Student: The target is the molecular chaperone DnaJ from Actinomycetes, possibly just one domain: MALAPGEYEFTCMDCDGKGIVDVIQVDGRVLPEDCEDCDGSGVVRLEEDEAQEMVDFGRSPLRGPL

The starting binder is a nanobody: DVQLQESGGGSVQAGGSLTLSCTASGLSSRPRMPGWYRQAPGKERELIATIGIHGGSMYKDSVQGRFIITRDNTGDNTKSTVTLQMNRLKPEDTAVYYCNTLGLRGSGSTWGQGTRVTVSS

The two are predicted to dock like this:
């Protein structure tokens, strides 16, 4: 069944909800940086059509519809 | 306006490999979650792989372990290249393949013409 209209909130897949990622610098050091995909929040919001794509990947929304 | 161009499609026999490329130009910033979609005849377009700016990726079960999405984060933010390495191709992978950015389609992004992949047994 299709999701109800609205936005749905998912855990950010790039940082796995942490909001930060470790980045290897040119000198070899590993430093934390804010995750660019979620602007450091650890979550992303998707409209119902794209949220359905995440559900099809086996993910569940944290909240929605918003 | 953002322009999307898919390339690399073709005809191969089952078990073969192909590499698809997506070039986006006219960008004002790095795409956050580009992805590859495919549309087989008589079916709806479906997302099959997506990748974040920092390399986190997700795949549909039907392609997991056979397809590898990568992105090139080097160079100029006005264009971007995303690649789909397709291995151990099956006839059911036959489709037109498209790239797009998840979550931002209403921001001037449109579908390209796609690139056709035909896998024969």
């Amino acid at each position: 069944m299709a999701l109800a209209p609205g936005e749905y909130e998912f855990t950010c897949m790039d940082c796995d909800g942490k909001g930060i990622v470790d980045v290897i610098q040119v000198d070899g050091r590993v430093l934390p940086e804010d995750c660019e995909d979620c602007d450091g929040s650890g979550v992303v919001r998707l409209e119902e059509d794209e949220a359905q794509e995440m559900v099809d990947f086996g993910r569940s929304p944290l909240r929605g519809p918003l | 306006d953002v322009q999307l161009q898919e390339s690399g499609g073709g005809s191969v026999q089952a078990g073969g490999s192909l590499t698809l490329s997506c070039t986006a130009s006219g960008l004002s910033s790095r795409p956050r979650m580009p992805g590859w979609y495919r549309q087989a005849p008589g079916k709806e377009r479906e997302l099959i792989a997506t990748i974040g700016i920092h390399g986190g990726s997700m795949y549909k079960d039907s392609v997991q372990g056979r397809f590898i999405i990568t992105r090139d984060n080097t160079g100029d933010n006005t264009k971007s290249t995303v690649t789909l390495q397709m291995n151990r191709l099956k006839p059911e992978d036959t489709a037109v393949y498209y790239c797009n950015t998840l979550g931002l389609r209403g921001s001037g992004s449109t579908w390209g013409q796609g690139t056709r992949v035909t896998v024969s047994s």

How does it sit?

Tutor: Numbering each chain sequentially, CDR1 and CDR2 meet the target's loops around M13, D14 and E36 to D39. CDR3 and the framework lie against a target helix bearing E50, E53 and F57. Every structure and change in binding here is computed, not measured. Each mutant is compared with the parent, the best design so far, and only an improvement replaces it.

Student: Binder G106, in CDR3, has no steady contact. Is G106R something I'd regret ordering?

Tutor: Not really; predicted binding is about unchanged. The arginine forms a salt bridge with target E47, but an exposed ion pair may barely repay the water it displaces.

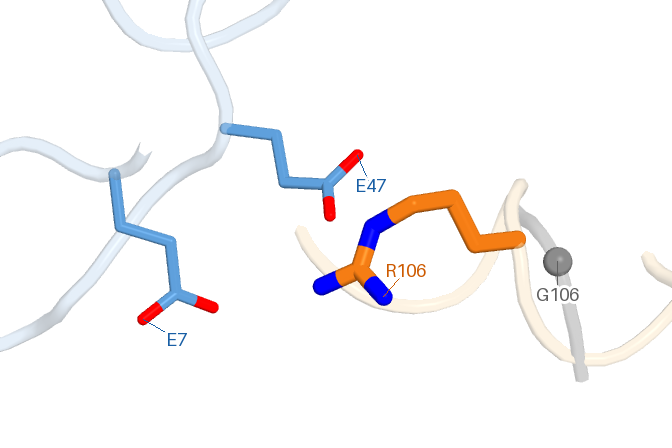
G106R near target E7 and E47, with the old side chain gray, the new one orange and target residues blue. The close-ups each come from a single predicted structure, whose polar contacts are dashed; the discussion ignores those that don't recur across predictions.

Student: In CDR2, H54 grips target D14, V21, C35 and E36, M58 rests on target M13, F57 and R59, and G52 and Y59 only graze the surface. What's the verdict on G52N+H54Y+M58P+Y59E?

Tutor: Unfavorable: weaker predicted binding. No reliable pose emerges, and the blame can't be divided among the mutations.

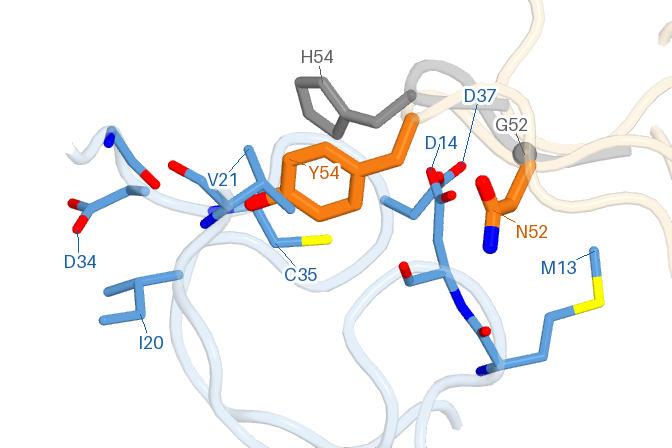
H54Y and G52N overlaid on the parent's pose, near target M13, D14, V21 and D37.

Student: Binder G52 skims target M13, D14 and D37. Is the effect of G52Y on affinity positive, negative or null?

Tutor: Negative, in the prediction, and the placement becomes uncertain. This pose probably leaves no room for a ring there.

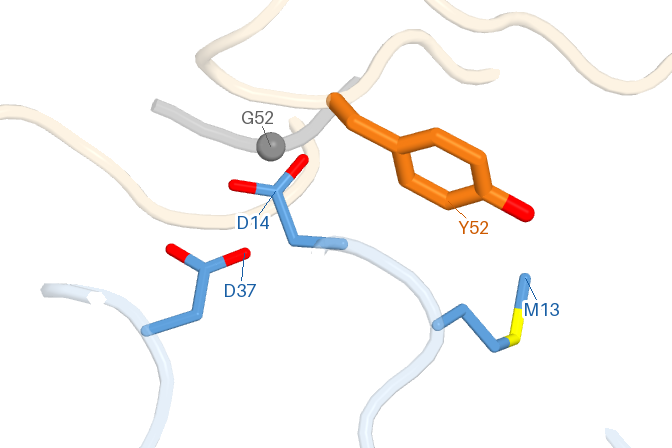
G52Y beside target M13, D14 and D37.

Student: Would G52D, at that same glycine, hurt the grip?

Tutor: Yes, it is expected to weaken binding, again without a dependable pose. Crowding may contribute, as may placing an acid beside target D14 and D37.

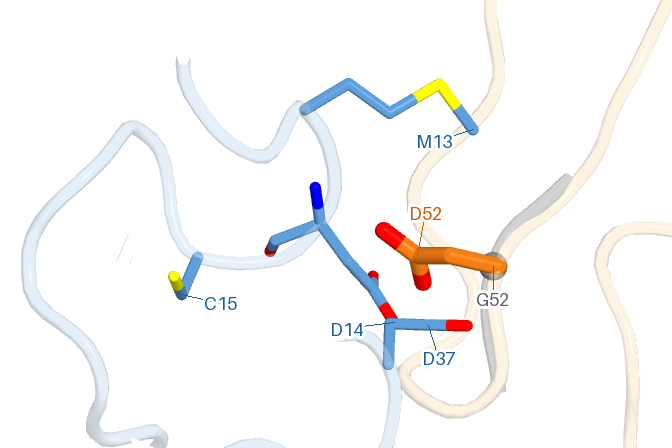
G52D overlaid on the parent's pose, beside target M13, D14, C15 and D37.

Student: L104, in CDR3, just brushes target E50. Would I regret L104F?

Tutor: Not really; modelled binding stays level. The phenylalanine finds no lasting partner, so its extra hydrophobic surface apparently goes unused.

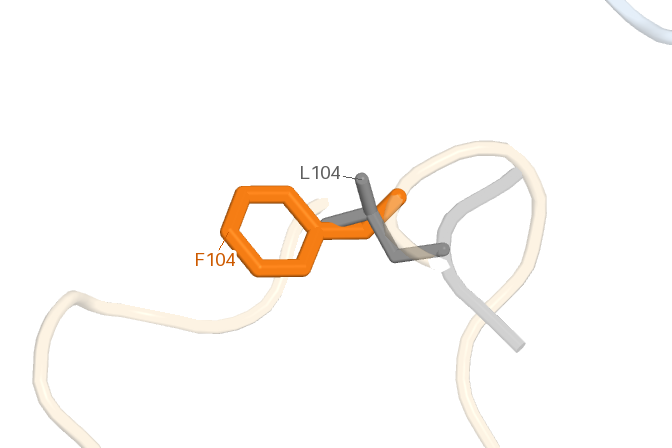
L104F, with no target residue close enough to draw.

Student: Binder R30 pairs with target E36, G56's backbone bonds to target D14, and I51 and L104 make glancing contact. What's the verdict on R30F+I51L+G56L+L104A?

Tutor: Strongly unfavorable: much weaker predicted binding, with no trustworthy pose. Losing the ion pair or crowding the CDR2 turn could each contribute.

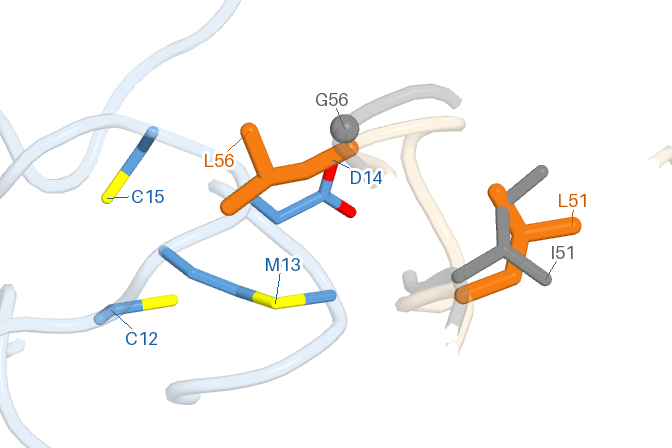
G56L and I51L overlaid on the parent's pose, near target C12 to C15.

Student: Back to L104, at the edge of target E50. Is L104P positive, negative or null?

Tutor: Null, as computed. Proline makes no steady contact. Binder T50 gains packing on target F57 while binder R105 loses its bridge to target E53, perhaps an even trade.

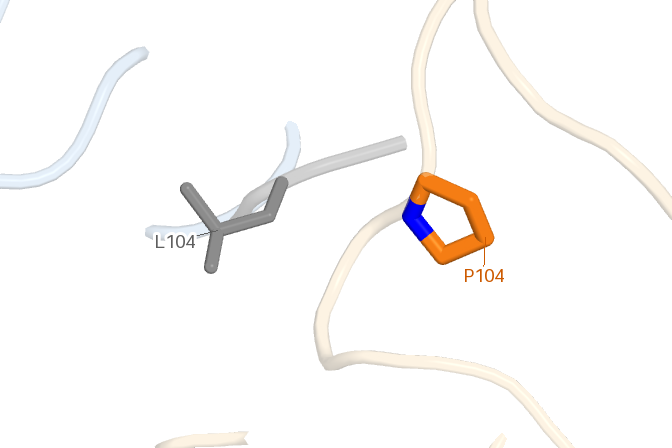
L104P with the parent overlaid on the new pose and no target residue close enough to draw.

Student: S57, in CDR2, grazes target M13. Would S57Y hurt?

Tutor: No, predicted binding holds steady. Tyrosine still only grazes M13, suggesting it points mostly away, and binder L47 slips off target E53 at no evident cost.

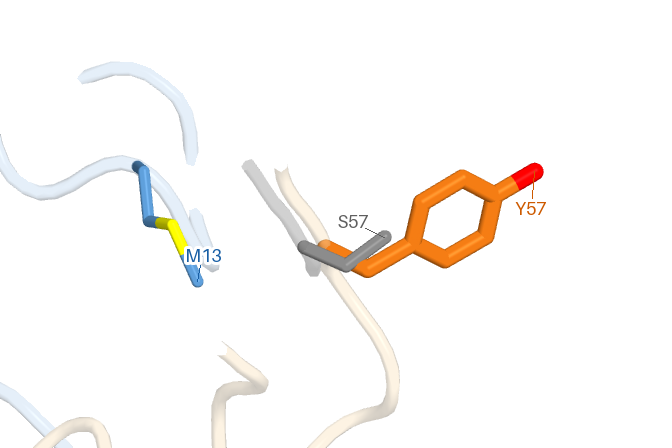
S57Y near target M13.

Student: Binder I53, H54 and G55 all hydrogen-bond to target D14 through their backbones, with G52 alongside. Would I regret G52Q+I53M+H54F+G55R?

Tutor: Probably; computed binding gets worse, and no pose is convincing. Rebuilding this turn may disturb the backbone that cradles D14.

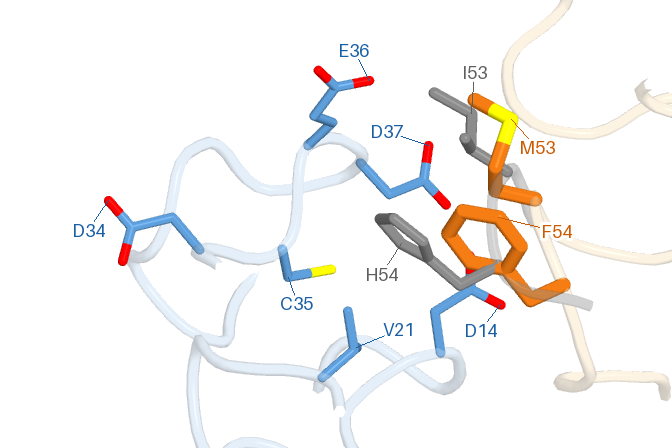
H54F and I53M near target D14, V21, E36 and D37.

Student: Binder H54 packs against target D14, V21, C35 and E36, and bonds to E36's backbone. What's the verdict on H54G?

Tutor: Unfavorable: weaker predicted binding, with the pose in doubt. Glycine removes the ring and loosens the turn, so histidine likely acts as an anchor.

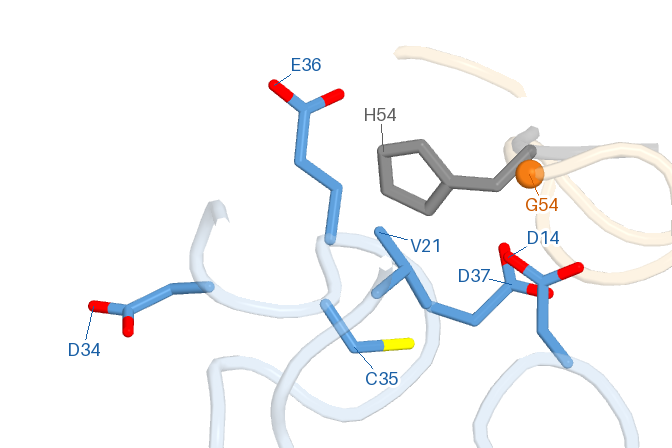
H54G near target D14, V21, C35 and E36.

Student: In CDR1, R30 and R32 pair with target E36 and D39, and M33 lies on target M13. Binder I53 covers target E36 and D37. Which way does R30S+R32I+M33A+I53S move affinity?

Tutor: Downward, by prediction, leaving no credible pose. Stripping arginines from an acidic patch is a plausible cause, though no mutation is isolated.

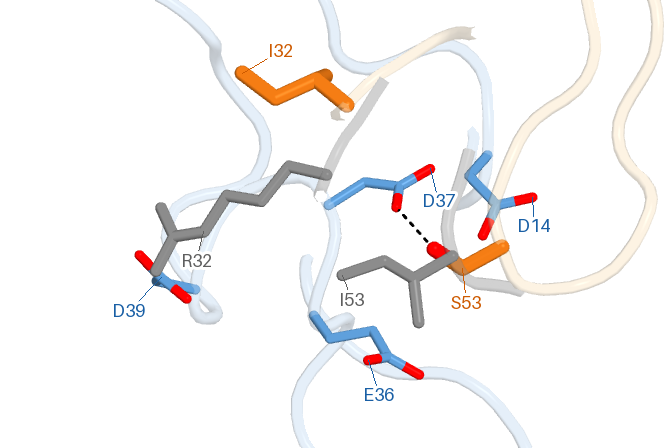
I53S and R32I near target D14, E36, D37 and D39.

Student: Binder G55 bonds to target D14, L102 packs against target E50, and I51 and L104 are peripheral. Would I51L+G55Q+L102G+L104F hurt?

Tutor: Yes, modelled binding weakens greatly, and the placement is unresolved. L104F alone is harmless, so suspicion falls on the others, which may distort the turn or remove packing.

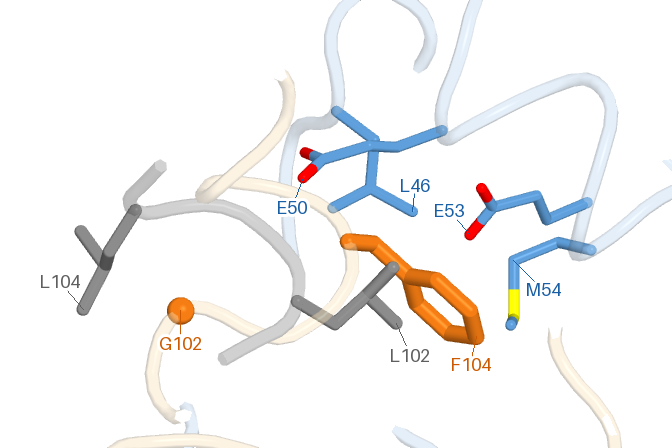
L104F and L102G overlaid on the parent's pose, near target L46, E50, E53 and M54.

Student: Binder M58 lies across target M13, F57 and R59. Would I regret M58D?

Tutor: No, it improves predicted binding and becomes the parent. Aspartate gives up M13, keeps F57 and forms a salt bridge with R59, probably rewarding a charge match on this largely acidic target. Binder T50 also gains target F57, while binder L47 leaves target E53.

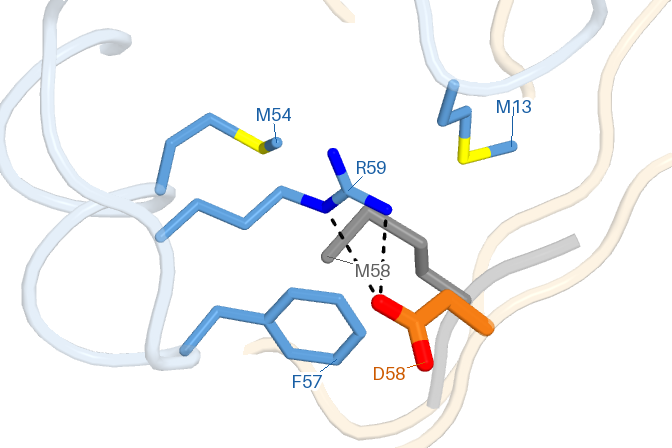
M58D among target M13, M54, F57 and R59.

Student: Binder R30 pairs with target E36, I53 and H54 hold target D14 and E36, and L102 touches target E50 and M54. What's the verdict on R30S+I53S+H54G+L102V?

Tutor: Very unfavorable: far weaker predicted binding. The pose shifts. Serine 53 bonds to target D14, but serine 30 has no partner, glycine 54 and valine 102 scarcely make contact, and binder R32 loses target D39. H54G is suspect, since it also hurts alone.

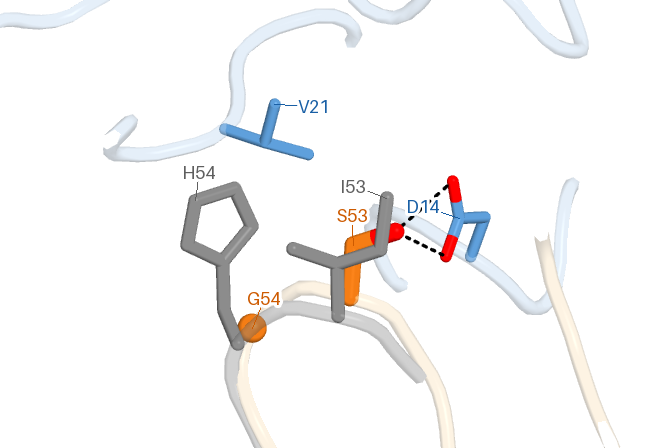
H54G and I53S near target D14 and V21, with the parent overlaid on the new pose.

Student: Binder R30, D58 and R105 bridge to target E36, R59 and the E50/E53 pair respectively, while Y59 skims target F57. Is R30L+D58K+Y59M+R105K positive, negative or null?

Tutor: Negative, as modelled. The bridges to E36, R59 and E50 disappear, which likely explains it. Lysine 58 packs on target M13 and F57, lysine 105 keeps the E53 bridge, and methionine 59 stays marginal.

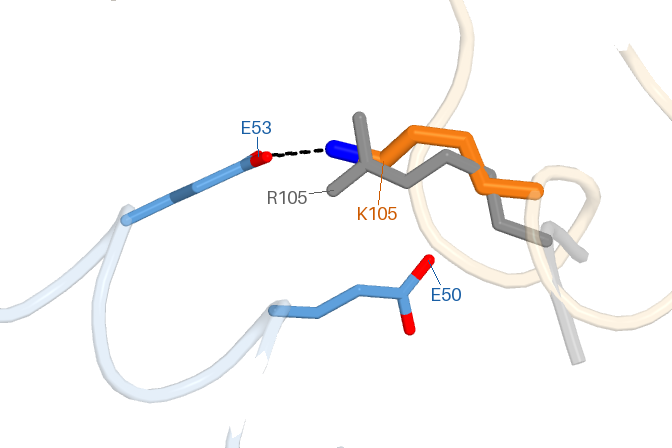
R105K beside target E50 and E53.

Student: Binder R32 holds target D37 and D39, I53 bonds to target D14 and D37, and I51 and S57 graze target M13. Would R32E+I51W+I53V+S57Y hurt?

Tutor: Yes, expected binding drops sharply, with no settled pose. Glutamate facing aspartates should repel, though the bulky tryptophan could also matter.

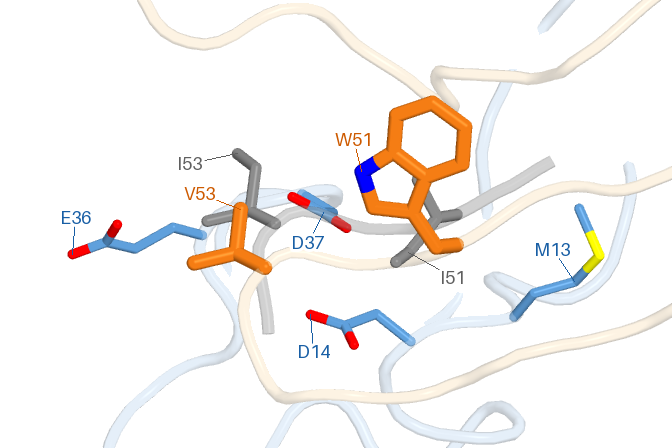
I53V and I51W near target M13, D14, E36 and D37.

Student: Binder G52 still skims target M13, D14 and D37. Would I regret G52A?

Tutor: Probably; predicted binding gets worse. Alanine packs on target D14, and binder H54 gains a bond to it. But binder I53 loses its hold on target E36 and its bond to D37, and binder R32 loses target D39. In this pose, even a methyl seems to displace neighbors.

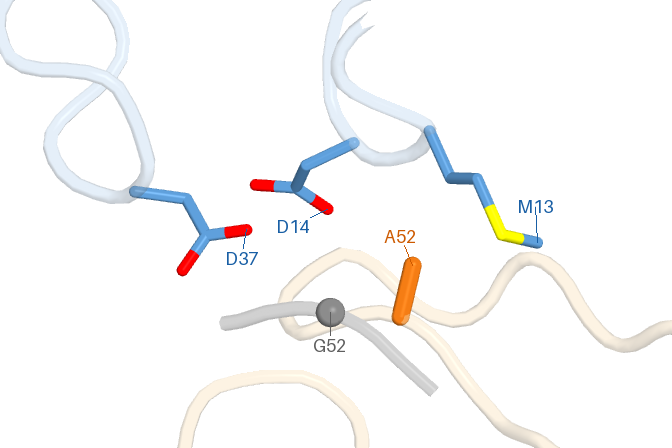
G52A beside target M13, D14 and D37.

Student: Binder P31 has no steady contact, I53 sits on target D14, E36 and D37, G103's backbone bonds to target E50, and L104 brushes it. What's the verdict on P31R+I53S+G103Y+L104R?

Tutor: Favorable: stronger predicted binding, making this the parent. The pose shifts. Arginine 31 bridges to target E33, serine 53 bonds to target D14, and arginine 104 bridges to target E50 and E53. Tyrosine 103 packs on target D37, V44 and L46 and bonds to target M13's backbone. Binder R30 switches to target D39, which R32 releases, and binder Y37 loses its bond to target E53. Added packing and charge pairing probably help, but the credit is shared.

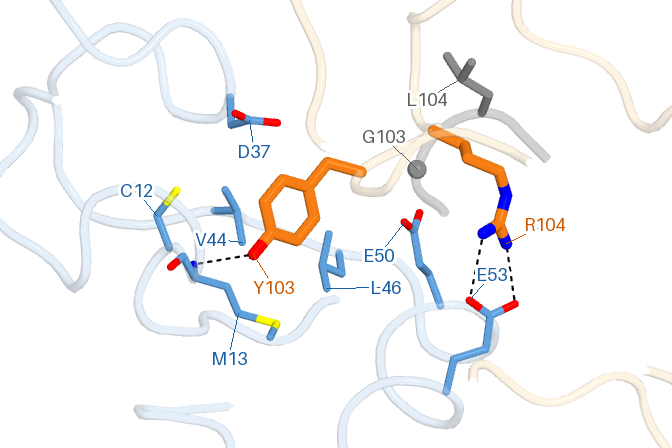
G103Y and L104R near target M13, D37, V44, L46, E50 and E53.

Student: Now binder G52 grazes target D14, L102 packs on target M54, and G56 and G106 lack steady partners. Is G52A+G56R+L102V+G106R positive, negative or null?

Tutor: Positive, by prediction, so all are kept. Alanine packs on target D14, valine stays on target M54, and arginine 106 reaches target D39 and D37's backbone. Binder R32 gains a bridge to target D37, though Y103 and R104 loosen their hold on target E50. Arginine 56 sits near target R59, a like charge, so its contacts don't explain the gain. Earlier, G52A alone hurts and G106R alone changes little; the shifted pose may suit them better.

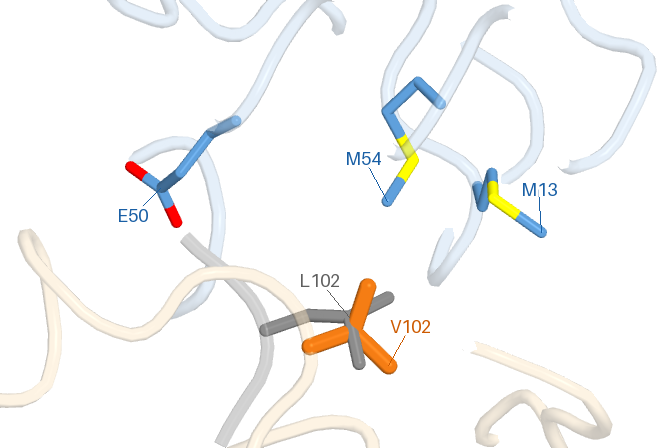
L102V near target M13, E50 and M54.

Student: Which design is best overall?

Tutor: That one, with a confident modelled interface and far better predicted binding than the start. It carries P31R+G52A+I53S+G56R+M58D+L102V+G103Y+L104R+G106R: DVQLQESGGGSVQAGGSLTLSCTASGLSSRRRMPGWYRQAPGKERELIATIASHGRSDYKDSVQGRFIITRDNTGDNTKSTVTLQMNRLKPEDTAVYYCNTVYRRRSGSTWGQGTRVTVSS

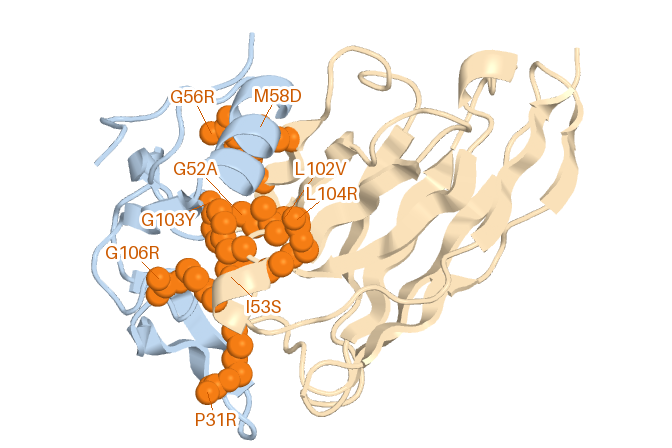
The final complex, with the target pale blue, the binder pale orange and changed side chains as orange spheres.

Student: So what does this target want?

Tutor: The predictions favor arginines at binder 31, 32 and 104 to 106, facing the target's acidic loop from E36 to D39 and its acids from E47 to E53. They favor a compact CDR2 turn on target D14, with a small residue at 52, a hydrogen-bonding serine at 53 and histidine at 54, which finally rests on target D16.

For packing, they favor binder M33 and T50 on target M13, tyrosine at 103 against target V44 and L46, and an aliphatic residue at 102 on target M54. Binder L47, K60 and D58 surround target F57. Aspartate at 58 is the only mutation predicted to help alone, although its bridge to target R59 is absent from the final model.

They argue against bulk or acid at 52, removing the ring at 54 and, less certainly, stripping CDR1's positive charge. Extra hydrophobic bulk at 57 or 104 buys nothing in the starting pose, and a mutation's value can change when the pose does.